The target is an ESAT-6-like protein from Nocardioides.

Target sequence: MTIALDHTAFDTGVSDVRTASLDLDERRRRLDRDVTGLLDGAWTGAAATAFGKAWTEWCEGADEAIAALAGMAELLEAAHDGLVRQDDASVDRTTRLAARLGGLG

Starting antibody Fv, with VH and VL each numbered sequentially: VH: EVQLQQSGPELVKPGASVKISCKTSGYTFIVYGMYWVKQSLGKSLEWIGGNYILSGSTTYKQFFKGKATLTVDKSSSTAYMELRSLTSEDSAVYYCARGLGYNSQFFAFWGQGTSVTVSS VL: DIVMTQSQKFMSTSVGDRVSVTCKSSQNPLYFLAWYQQKPGQSPKALIYSVSRRYSGVPDHFTGSGSGTDFTLTISNVQSADLAEYFCQQGLGETATFGGGTKLEIK

This is the structural model for those sequences.
Amino acid sequence: MTIALDHTAFDTGVSDVRTASLDLDERRRRLDRDVTGLLDGAWTGAAATAFGKAWTEWCEGADEAIAALAGMAELLEAAHDGLVRQDDASVDRTTRLAARLGGLG
Amino acid sequence: EVQLQQSGPELVKPGASVKISCKTSGYTFIVYGMYWVKQSLGKSLEWIGGNYILSGSTTYKQFFKGKATLTVDKSSSTAYMELRSLTSEDSAVYYCARGLGYNSQFFAFWGQGTSVTVSS
Amino acid sequence: DIVMTQSQKFMSTSVGDRVSVTCKSSQNPLYFLAWYQQKPGQSPKALIYSVSRRYSGVPDHFTGSGSGTDFTLTISNVQSADLAEYFCQQGLGETATFGGGTKLEIK
Repeated sequence: MTIALDHTAFDTGVSDVRTASLDLDERRRRLDRDVTGLLDGAWTGAAATAFGKAWTEWCEGADEAIAALAGMAELLEAAHDGLVRQDDASVDRTTRLAARLGGLG
Repeated sequence: EVQLQQSGPELVKPGASVKISCKTSGYTFIVYGMYWVKQSLGKSLEWIGGNYILSGSTTYKQFFKGKATLTVDKSSSTAYMELRSLTSEDSAVYYCARGLGYNSQFFAFWGQGTSVTVSS
Repeated sequence: DIVMTQSQKFMSTSVGDRVSVTCKSSQNPLYFLAWYQQKPGQSPKALIYSVSRRYSGVPDHFTGSGSGTDFTLTISNVQSADLAEYFCQQGLGETATFGGGTKLEIK
């Protein structure tokens, strides 16, 4: 579980998750500008009201997804640090055990 | 709990600069927008701009471009606003405010405010 | 920028009354509409977002409503703790603008 960690693959995974959050943010902001530009034409009435409510909900969901992806990258980094510490402790225990067993001879 | 703690009052002369801090705690700093708002005595609230900390983007209301500089320090979870070339019109209480979400312009949490007084 | 207008700067009321604070925007903010309460000497406190959604801890007697360009904050059964200034705010896009404020006073 332990010392076979591929640091390059792990770092790539963290970078990929971070890039996903930034890509979603860029797409969300571009769409926001498009929607705002479309509505500069004074769109009103029941259809505009229904759209505005749905659009607000969508923006909230997108922002939650952006935050979740960025938070996942932080968790992956913390897990990586924990695995490195665990591997170091495991090696030390194995080394001490081997020394004790050899000394019984 | 979410907390936004701003630096203390500033009394300065015209032409000087000030830098206001907003130290945060109780949440993940980089996944929410941080915004600044001006309130002159007896007047409404004016949005200055904000930092989108994850992406590193900064936005300003046009009027405040050249007047305000908004920065963050991720390692200390602290946002800063520098105001330059101060005049009496810059005398106000300045607030930092955290968005409800990353791009949200709903200001869910507010600092206690920093009074800036520019006097000749 | 979207201009937010609160036509009444002052409103007089009594404890127990029902009052309505109005706000008009220069164009449809697409439900990016919020309300804030500010008591003297304090920072603003968030009350309502997305026209009608209350923040956690905000009492039920604050009700947000409206559509299009016309919005209302209703305070039913006004209490002494509700005497404050109220601001509407739009947050569509990458900017935000606030109304001029409405100060709720005792008759």

Every structure and binding outcome here is a computed prediction, not a measurement.

Round 1 makes VH G101E in CDR-H3, where the glycine only grazes target D63. Does binding to the target drop?

Prediction: Yes, it drops. The glutamate lands near target E64, and repulsion between like charges probably outweighs a hydrogen bond gained between VH Y102 and target D25. The starting design remains the parent.

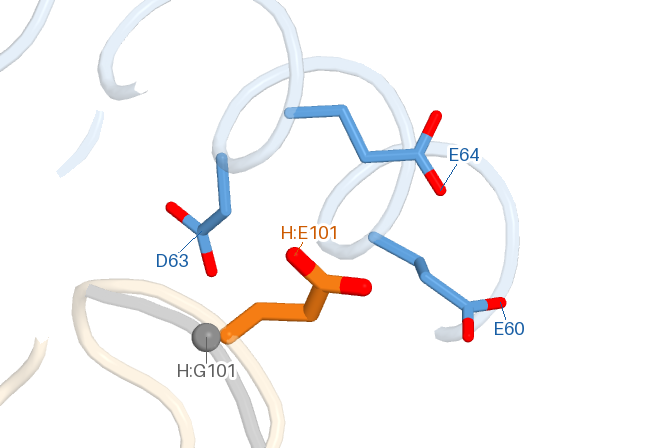
VH G101E beside target E60, D63 and E64, with the old side chain gray, the new one orange and target residues blue. These views use one predicted model apiece and draw its polar contacts as dashes; the discussion ignores those that don't recur across predictions.

Round 2 makes VH V31S in CDR-H1, where the valine rests against target A67 and A70. Briefly, what happens to binding?

Prediction: It improves. Serine keeps contact with A67 and hydrogen-bonds to its backbone, while VH I30 reaches target A70 and VH L54 reaches target S21. A small hydroxyl seems to suit this stretch of helix, where short side chains leave the backbone accessible. This variant becomes the parent.

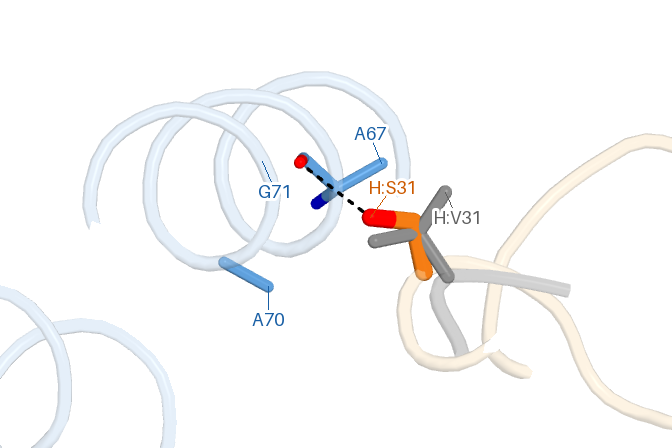
VH V31S with target A67, A70 and G71.

Round 3 pairs VH N103R in CDR-H3 with VL L92F in CDR-L3. The asparagine hydrogen-bonds to target D25, R29 and D63 and lies against R28, while the leucine just brushes target T36. How would you characterise the outcome?

Prediction: Improved binding. The arginine forms a salt bridge with D25, lies along R28 and R29, and makes a backbone hydrogen bond to D63. The phenylalanine still only brushes T36. The salt bridge is a plausible source of the gain, despite the like charge of R29 nearby, but neither mutation is tested alone. Both enter the parent.

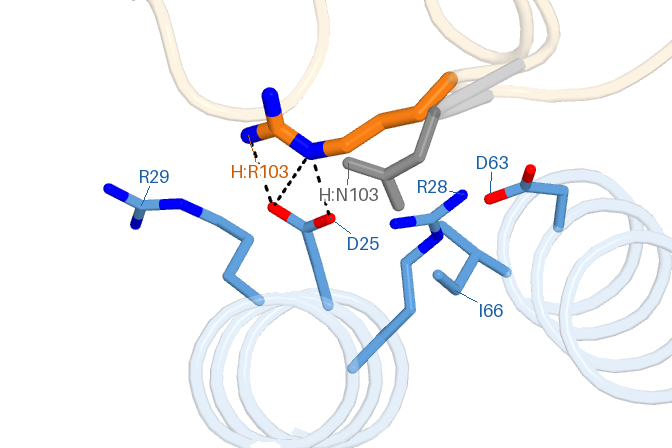
VH N103R with target D25, R28, R29, D63 and I66.

Round 4 makes VH S55R in CDR-H2, where the serine lightly touches target L22 and D25. Would you expect this to loosen the binder's hold?

Prediction: Yes, it loosens greatly. The variant cannot be placed reliably on the target, so there are no contacts to explain the loss. A long, charged side chain may simply not fit here. The parent keeps serine.

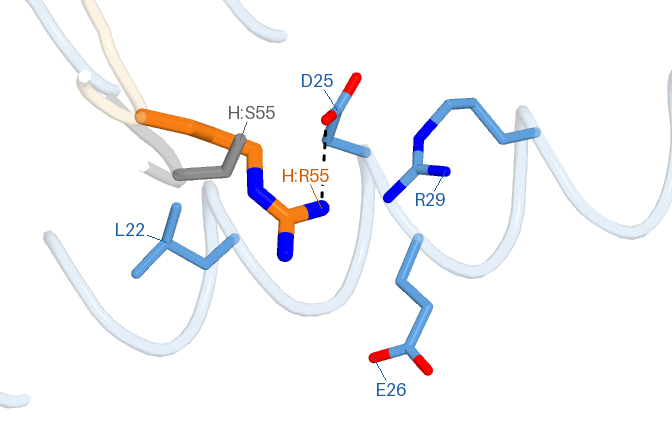
VH S55R with target L22, D25, E26 and R29.

Round 5 makes VH L54Y in CDR-H2, where the leucine nestles against target S21, L22 and A70. Judge this variant: does binding drop?

Prediction: Yes, it drops sharply. Tyrosine meets the same residues, but VH T28 loses touch with target G71 and E74. The larger ring may disturb the seating of neighbouring CDR-H1. The parent is unchanged.

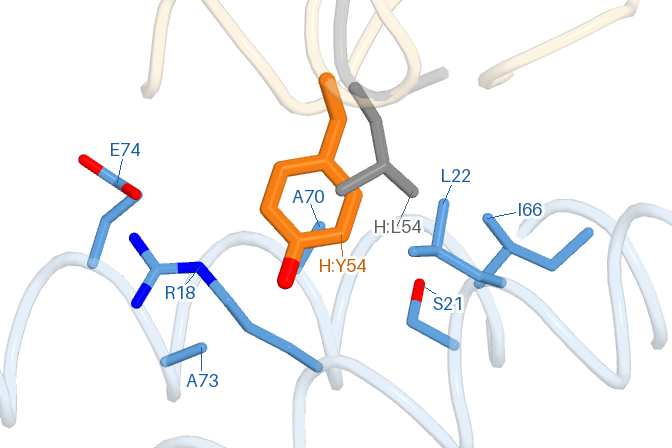
VH L54Y with target R18, S21, L22, I66, A70, A73 and E74.

Round 6 combines VH L54A with VL Y31T. The leucine contacts target S21, L22 and A70. The tyrosine, in CDR-L1, lies against target K53 and T56, with a backbone hydrogen bond to T56. In brief, what does the pair do to binding?

Prediction: It impairs it severely, and no dependable binding mode emerges. Shrinking both side chains probably removes useful packing, though the blame cannot be divided between them. Neither is kept.

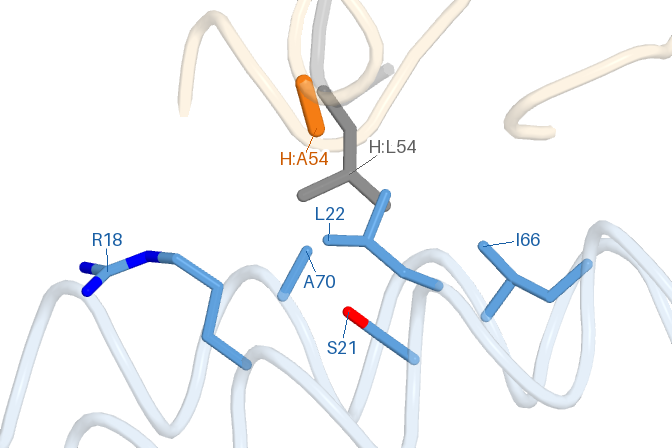
VH L54A, with the variant laid onto the parent's pose, near target R18, S21, L22, I66 and A70.

Round 7 combines VH I30N in CDR-H1 with VL Y31F. The isoleucine leans on target A70 and E74, and the tyrosine on target K53 and T56. How would you describe the binding outcome?

Prediction: Greatly impaired binding. The asparagine hydrogen-bonds to E74 but leaves A70, and VH T28 loses target G71. The phenylalanine spreads across target T49, G52, K53 and T56, without the backbone hydrogen bond to T56. Lost nonpolar contact at VH 30 could matter, as could the missing tyrosine hydroxyl, and this round cannot separate them. The parent stands.

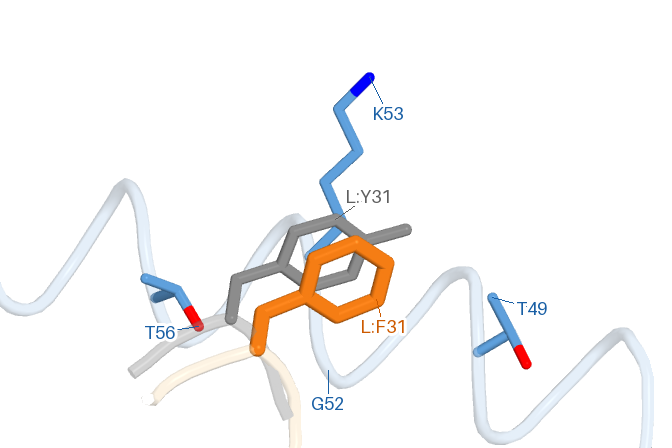
VL Y31F with target T49, G52, K53 and T56.

Round 8 makes VH L54F and VH R103P. The leucine sits against target S21, L22 and A70, while the arginine pairs with target D25 and bonds through its backbone to D63. Would you expect the hold to loosen?

Prediction: Yes, by a wide margin, with no trustworthy placement on the target. Proline has neither a positive charge nor a backbone NH, and phenylalanine may crowd the leucine's site. Either could be responsible, and both are discarded.

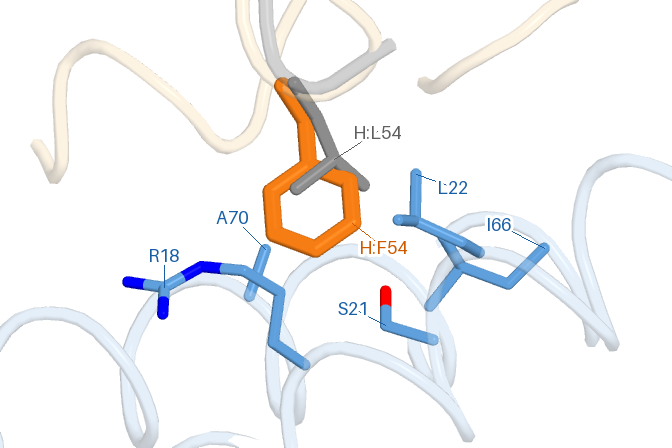
VH L54F with target R18, S21, L22, I66 and A70.

Round 9 makes VH L54H alone, again replacing the leucine that meets target S21, L22 and A70. Does binding to the target fall?

Prediction: Yes, it falls, though less than with tyrosine. Histidine keeps those contacts and adds a hydrogen bond to S21, but VH T28 again loses target G71. This largely nonpolar patch seems to suit leucine's shape better than a ring, even one that can hydrogen-bond. Leucine stays.

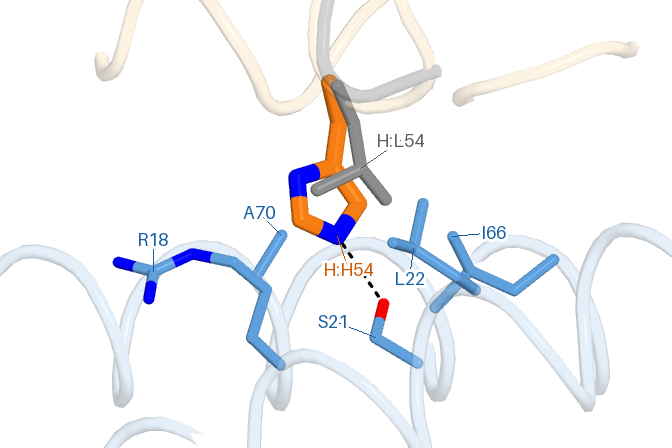
VH L54H with target R18, S21, L22, I66 and A70.

Round 10 makes VH R103Y, replacing the arginine that forms a salt bridge with target D25 and runs alongside R28 and R29. Briefly, what is the effect on binding?

Prediction: It is badly impaired. Tyrosine touches target L24, D25, R28, A62 and I66 and hydrogen-bonds to D25. However, the salt bridge goes, VH T28 loses target G71 and E74, and VH L54 loses target L22. Broader local contact apparently cannot repay the lost charge pairing and the disturbance nearby. Arginine stays.

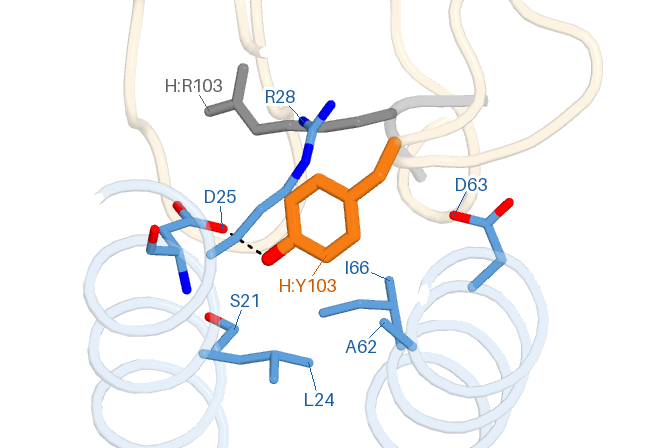
VH R103Y with target S21, L24, D25, R28, A62, D63 and I66.

Round 11 makes VL F32L in CDR-L1, where the ring rests on target T56 and C59. How would you characterise the result?

Prediction: Impaired binding. Leucine keeps T56 but no longer reaches C59, while VL L30 regains a backbone hydrogen bond to T56. These changes alone do not establish the cause. The parent keeps phenylalanine.

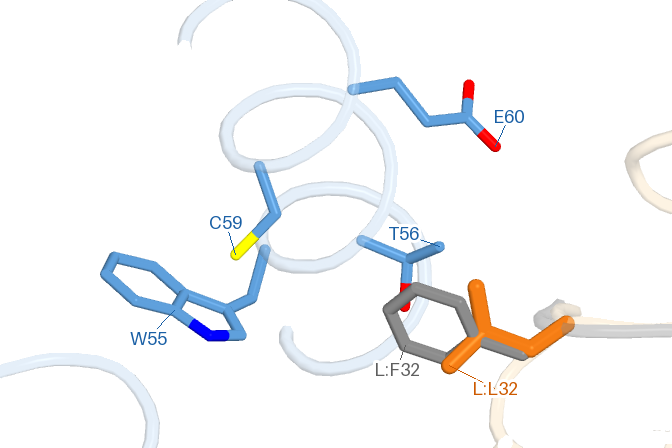
VL F32L with target W55, T56, C59 and E60.

Round 12 makes VL F32T, replacing the same ring against target T56 and C59. Would you expect this to loosen the hold?

Prediction: No, the hold is about the same. Threonine hardly reaches T56, and VL L30 again gains its backbone bond. Since threonine also gives up C59, that loss is unlikely to explain the leucine result, and the contacts leave the difference unresolved. With no clear gain, the parent stays.

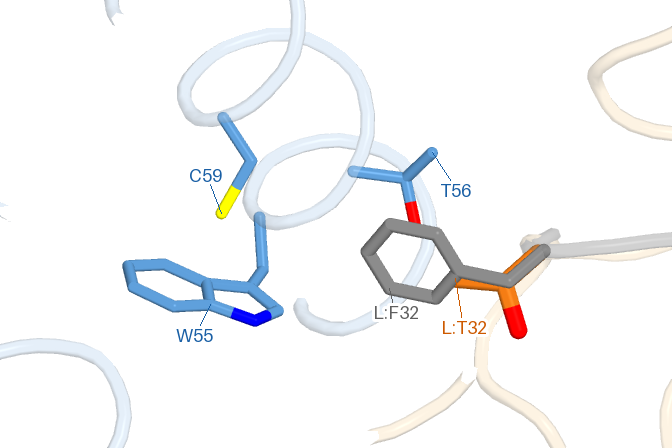
VL F32T with target W55, T56 and C59.

Round 13 makes VH L100R in CDR-H3, where the leucine has no consistent contact with the target. Judge this variant: does binding drop?

Prediction: No, it climbs. Arginine forms salt bridges with target E60 and E64. Engaging this acidic patch from a previously idle position seems worth more than what is given up: the salt bridge from VL R53 to E60, and the contact of VH I30 with target A70. This variant becomes the parent.

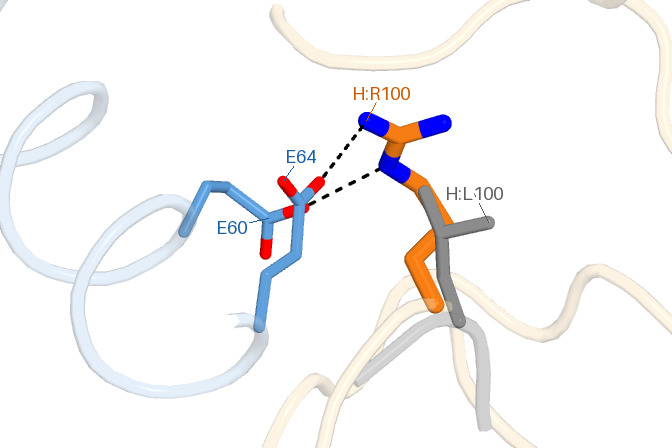
VH L100R with target E60 and E64.

Round 14 makes VH R100Y, replacing the arginine that bridges target E60 and E64. In short, what happens to binding?

Prediction: It suffers heavily. Tyrosine only skims E64, and VH Y102 loses its backbone hydrogen bond with target D63. The VL R53 salt bridge and the VH I30 contact return without rescuing the variant, which suggests that this position needs positive charge more than bulk. Arginine is retained.

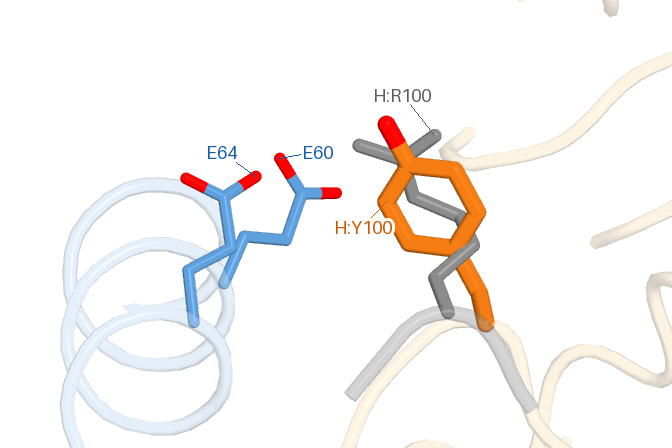
VH R100Y with target E60 and E64.

Round 15 makes VH L54R and VH S104R. The leucine contacts target L22 and A70. The serine, in CDR-H3, hydrogen-bonds to target E60 and, through its backbone, to D63. How would you sum up the outcome?

Prediction: Severely impaired binding, with the binder's position left uncertain. One arginine puts charge on a nonpolar patch, and the other replaces a compact hydrogen-bonding residue. Either might disrupt the fit, and neither is carried forward.

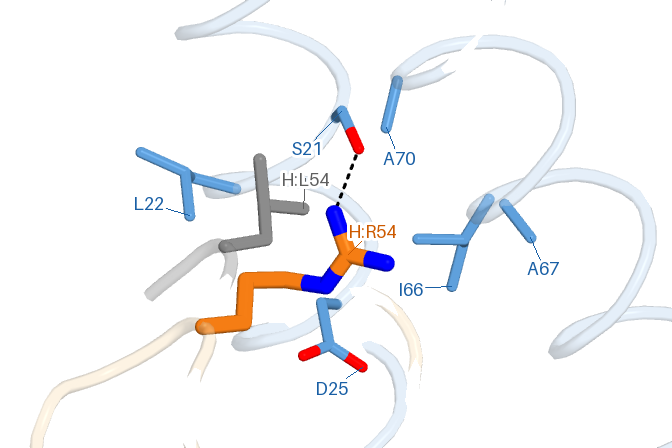
VH L54R with target S21, L22, D25, I66, A67 and A70.

Round 16 makes VH Y32W in CDR-H1, where the tyrosine lies against target A67. Would you expect the binder's hold to loosen?

Prediction: Yes, it loosens greatly. Tryptophan reaches target E64 as well as A67, but the binder shifts. VH Y52 and L54 now meet target D25, while VH S31 loses its bond to the target G71 backbone, VH L54 leaves target A70, and VH Y102 leaves D25. The larger ring probably pushes the loops out of register. The parent stands.

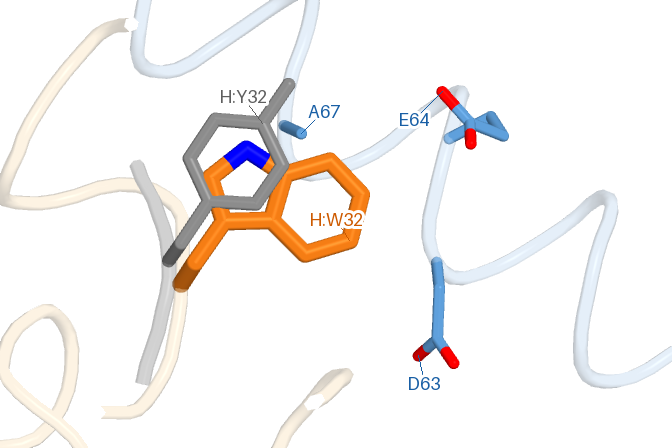
VH Y32W with target D63, E64 and A67.

The best design is the round 13 variant, carrying VH V31S, L100R and N103R together with VL L92F. It is predicted to bind far better than the starting design, and its interface is modelled with confidence.

Final sequence: VH: EVQLQQSGPELVKPGASVKISCKTSGYTFISYGMYWVKQSLGKSLEWIGGNYILSGSTTYKQFFKGKATLTVDKSSSTAYMELRSLTSEDSAVYYCARGRGYRSQFFAFWGQGTSVTVSS VL: DIVMTQSQKFMSTSVGDRVSVTCKSSQNPLYFLAWYQQKPGQSPKALIYSVSRRYSGVPDHFTGSGSGTDFTLTISNVQSADLAEYFCQQGFGETATFGGGTKLEIK

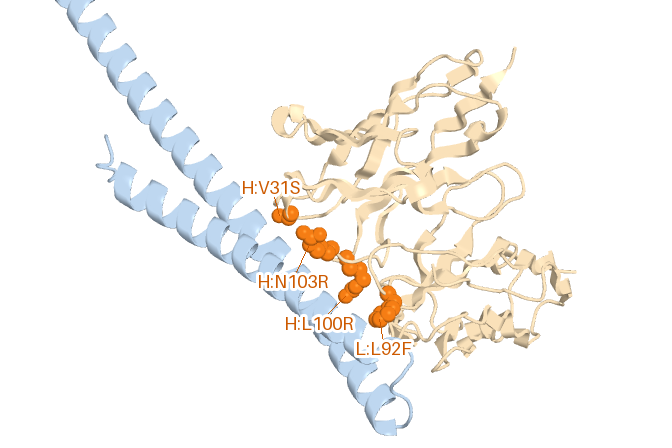
The whole final complex, with the target pale blue, the binder pale orange and side chains that differ from the start as orange spheres.

Against this target, the predictions favor positive charge placed precisely on its acidic helical surface: arginine at VH 100 for target E60 and E64, and at VH 103 for target D25. Around these, VH Y102, R103 and S104 hold target D63 through backbone hydrogen bonds.

On the less polar surface, they favor modest side chains: serine at VH 31 for the backbone of target A67 and G71, and leucine at VH 54 for target L22 and A70. VH T28, I30 and Y32 complete the contact along that helix. VL L30, Y31 and F32 cover target L39 and the stretch from T49 to C59, although the ring at VL 32 appears dispensable, with threonine tolerated and leucine less so.

The predictions argue against an acid at VH 101, arginine at VH 55, rings at VH 54, tryptophan at VH 32, and tyrosine in place of either CDR-H3 arginine. They favor complementary charge and a close fit over extra contacts that unsettle neighbouring loops.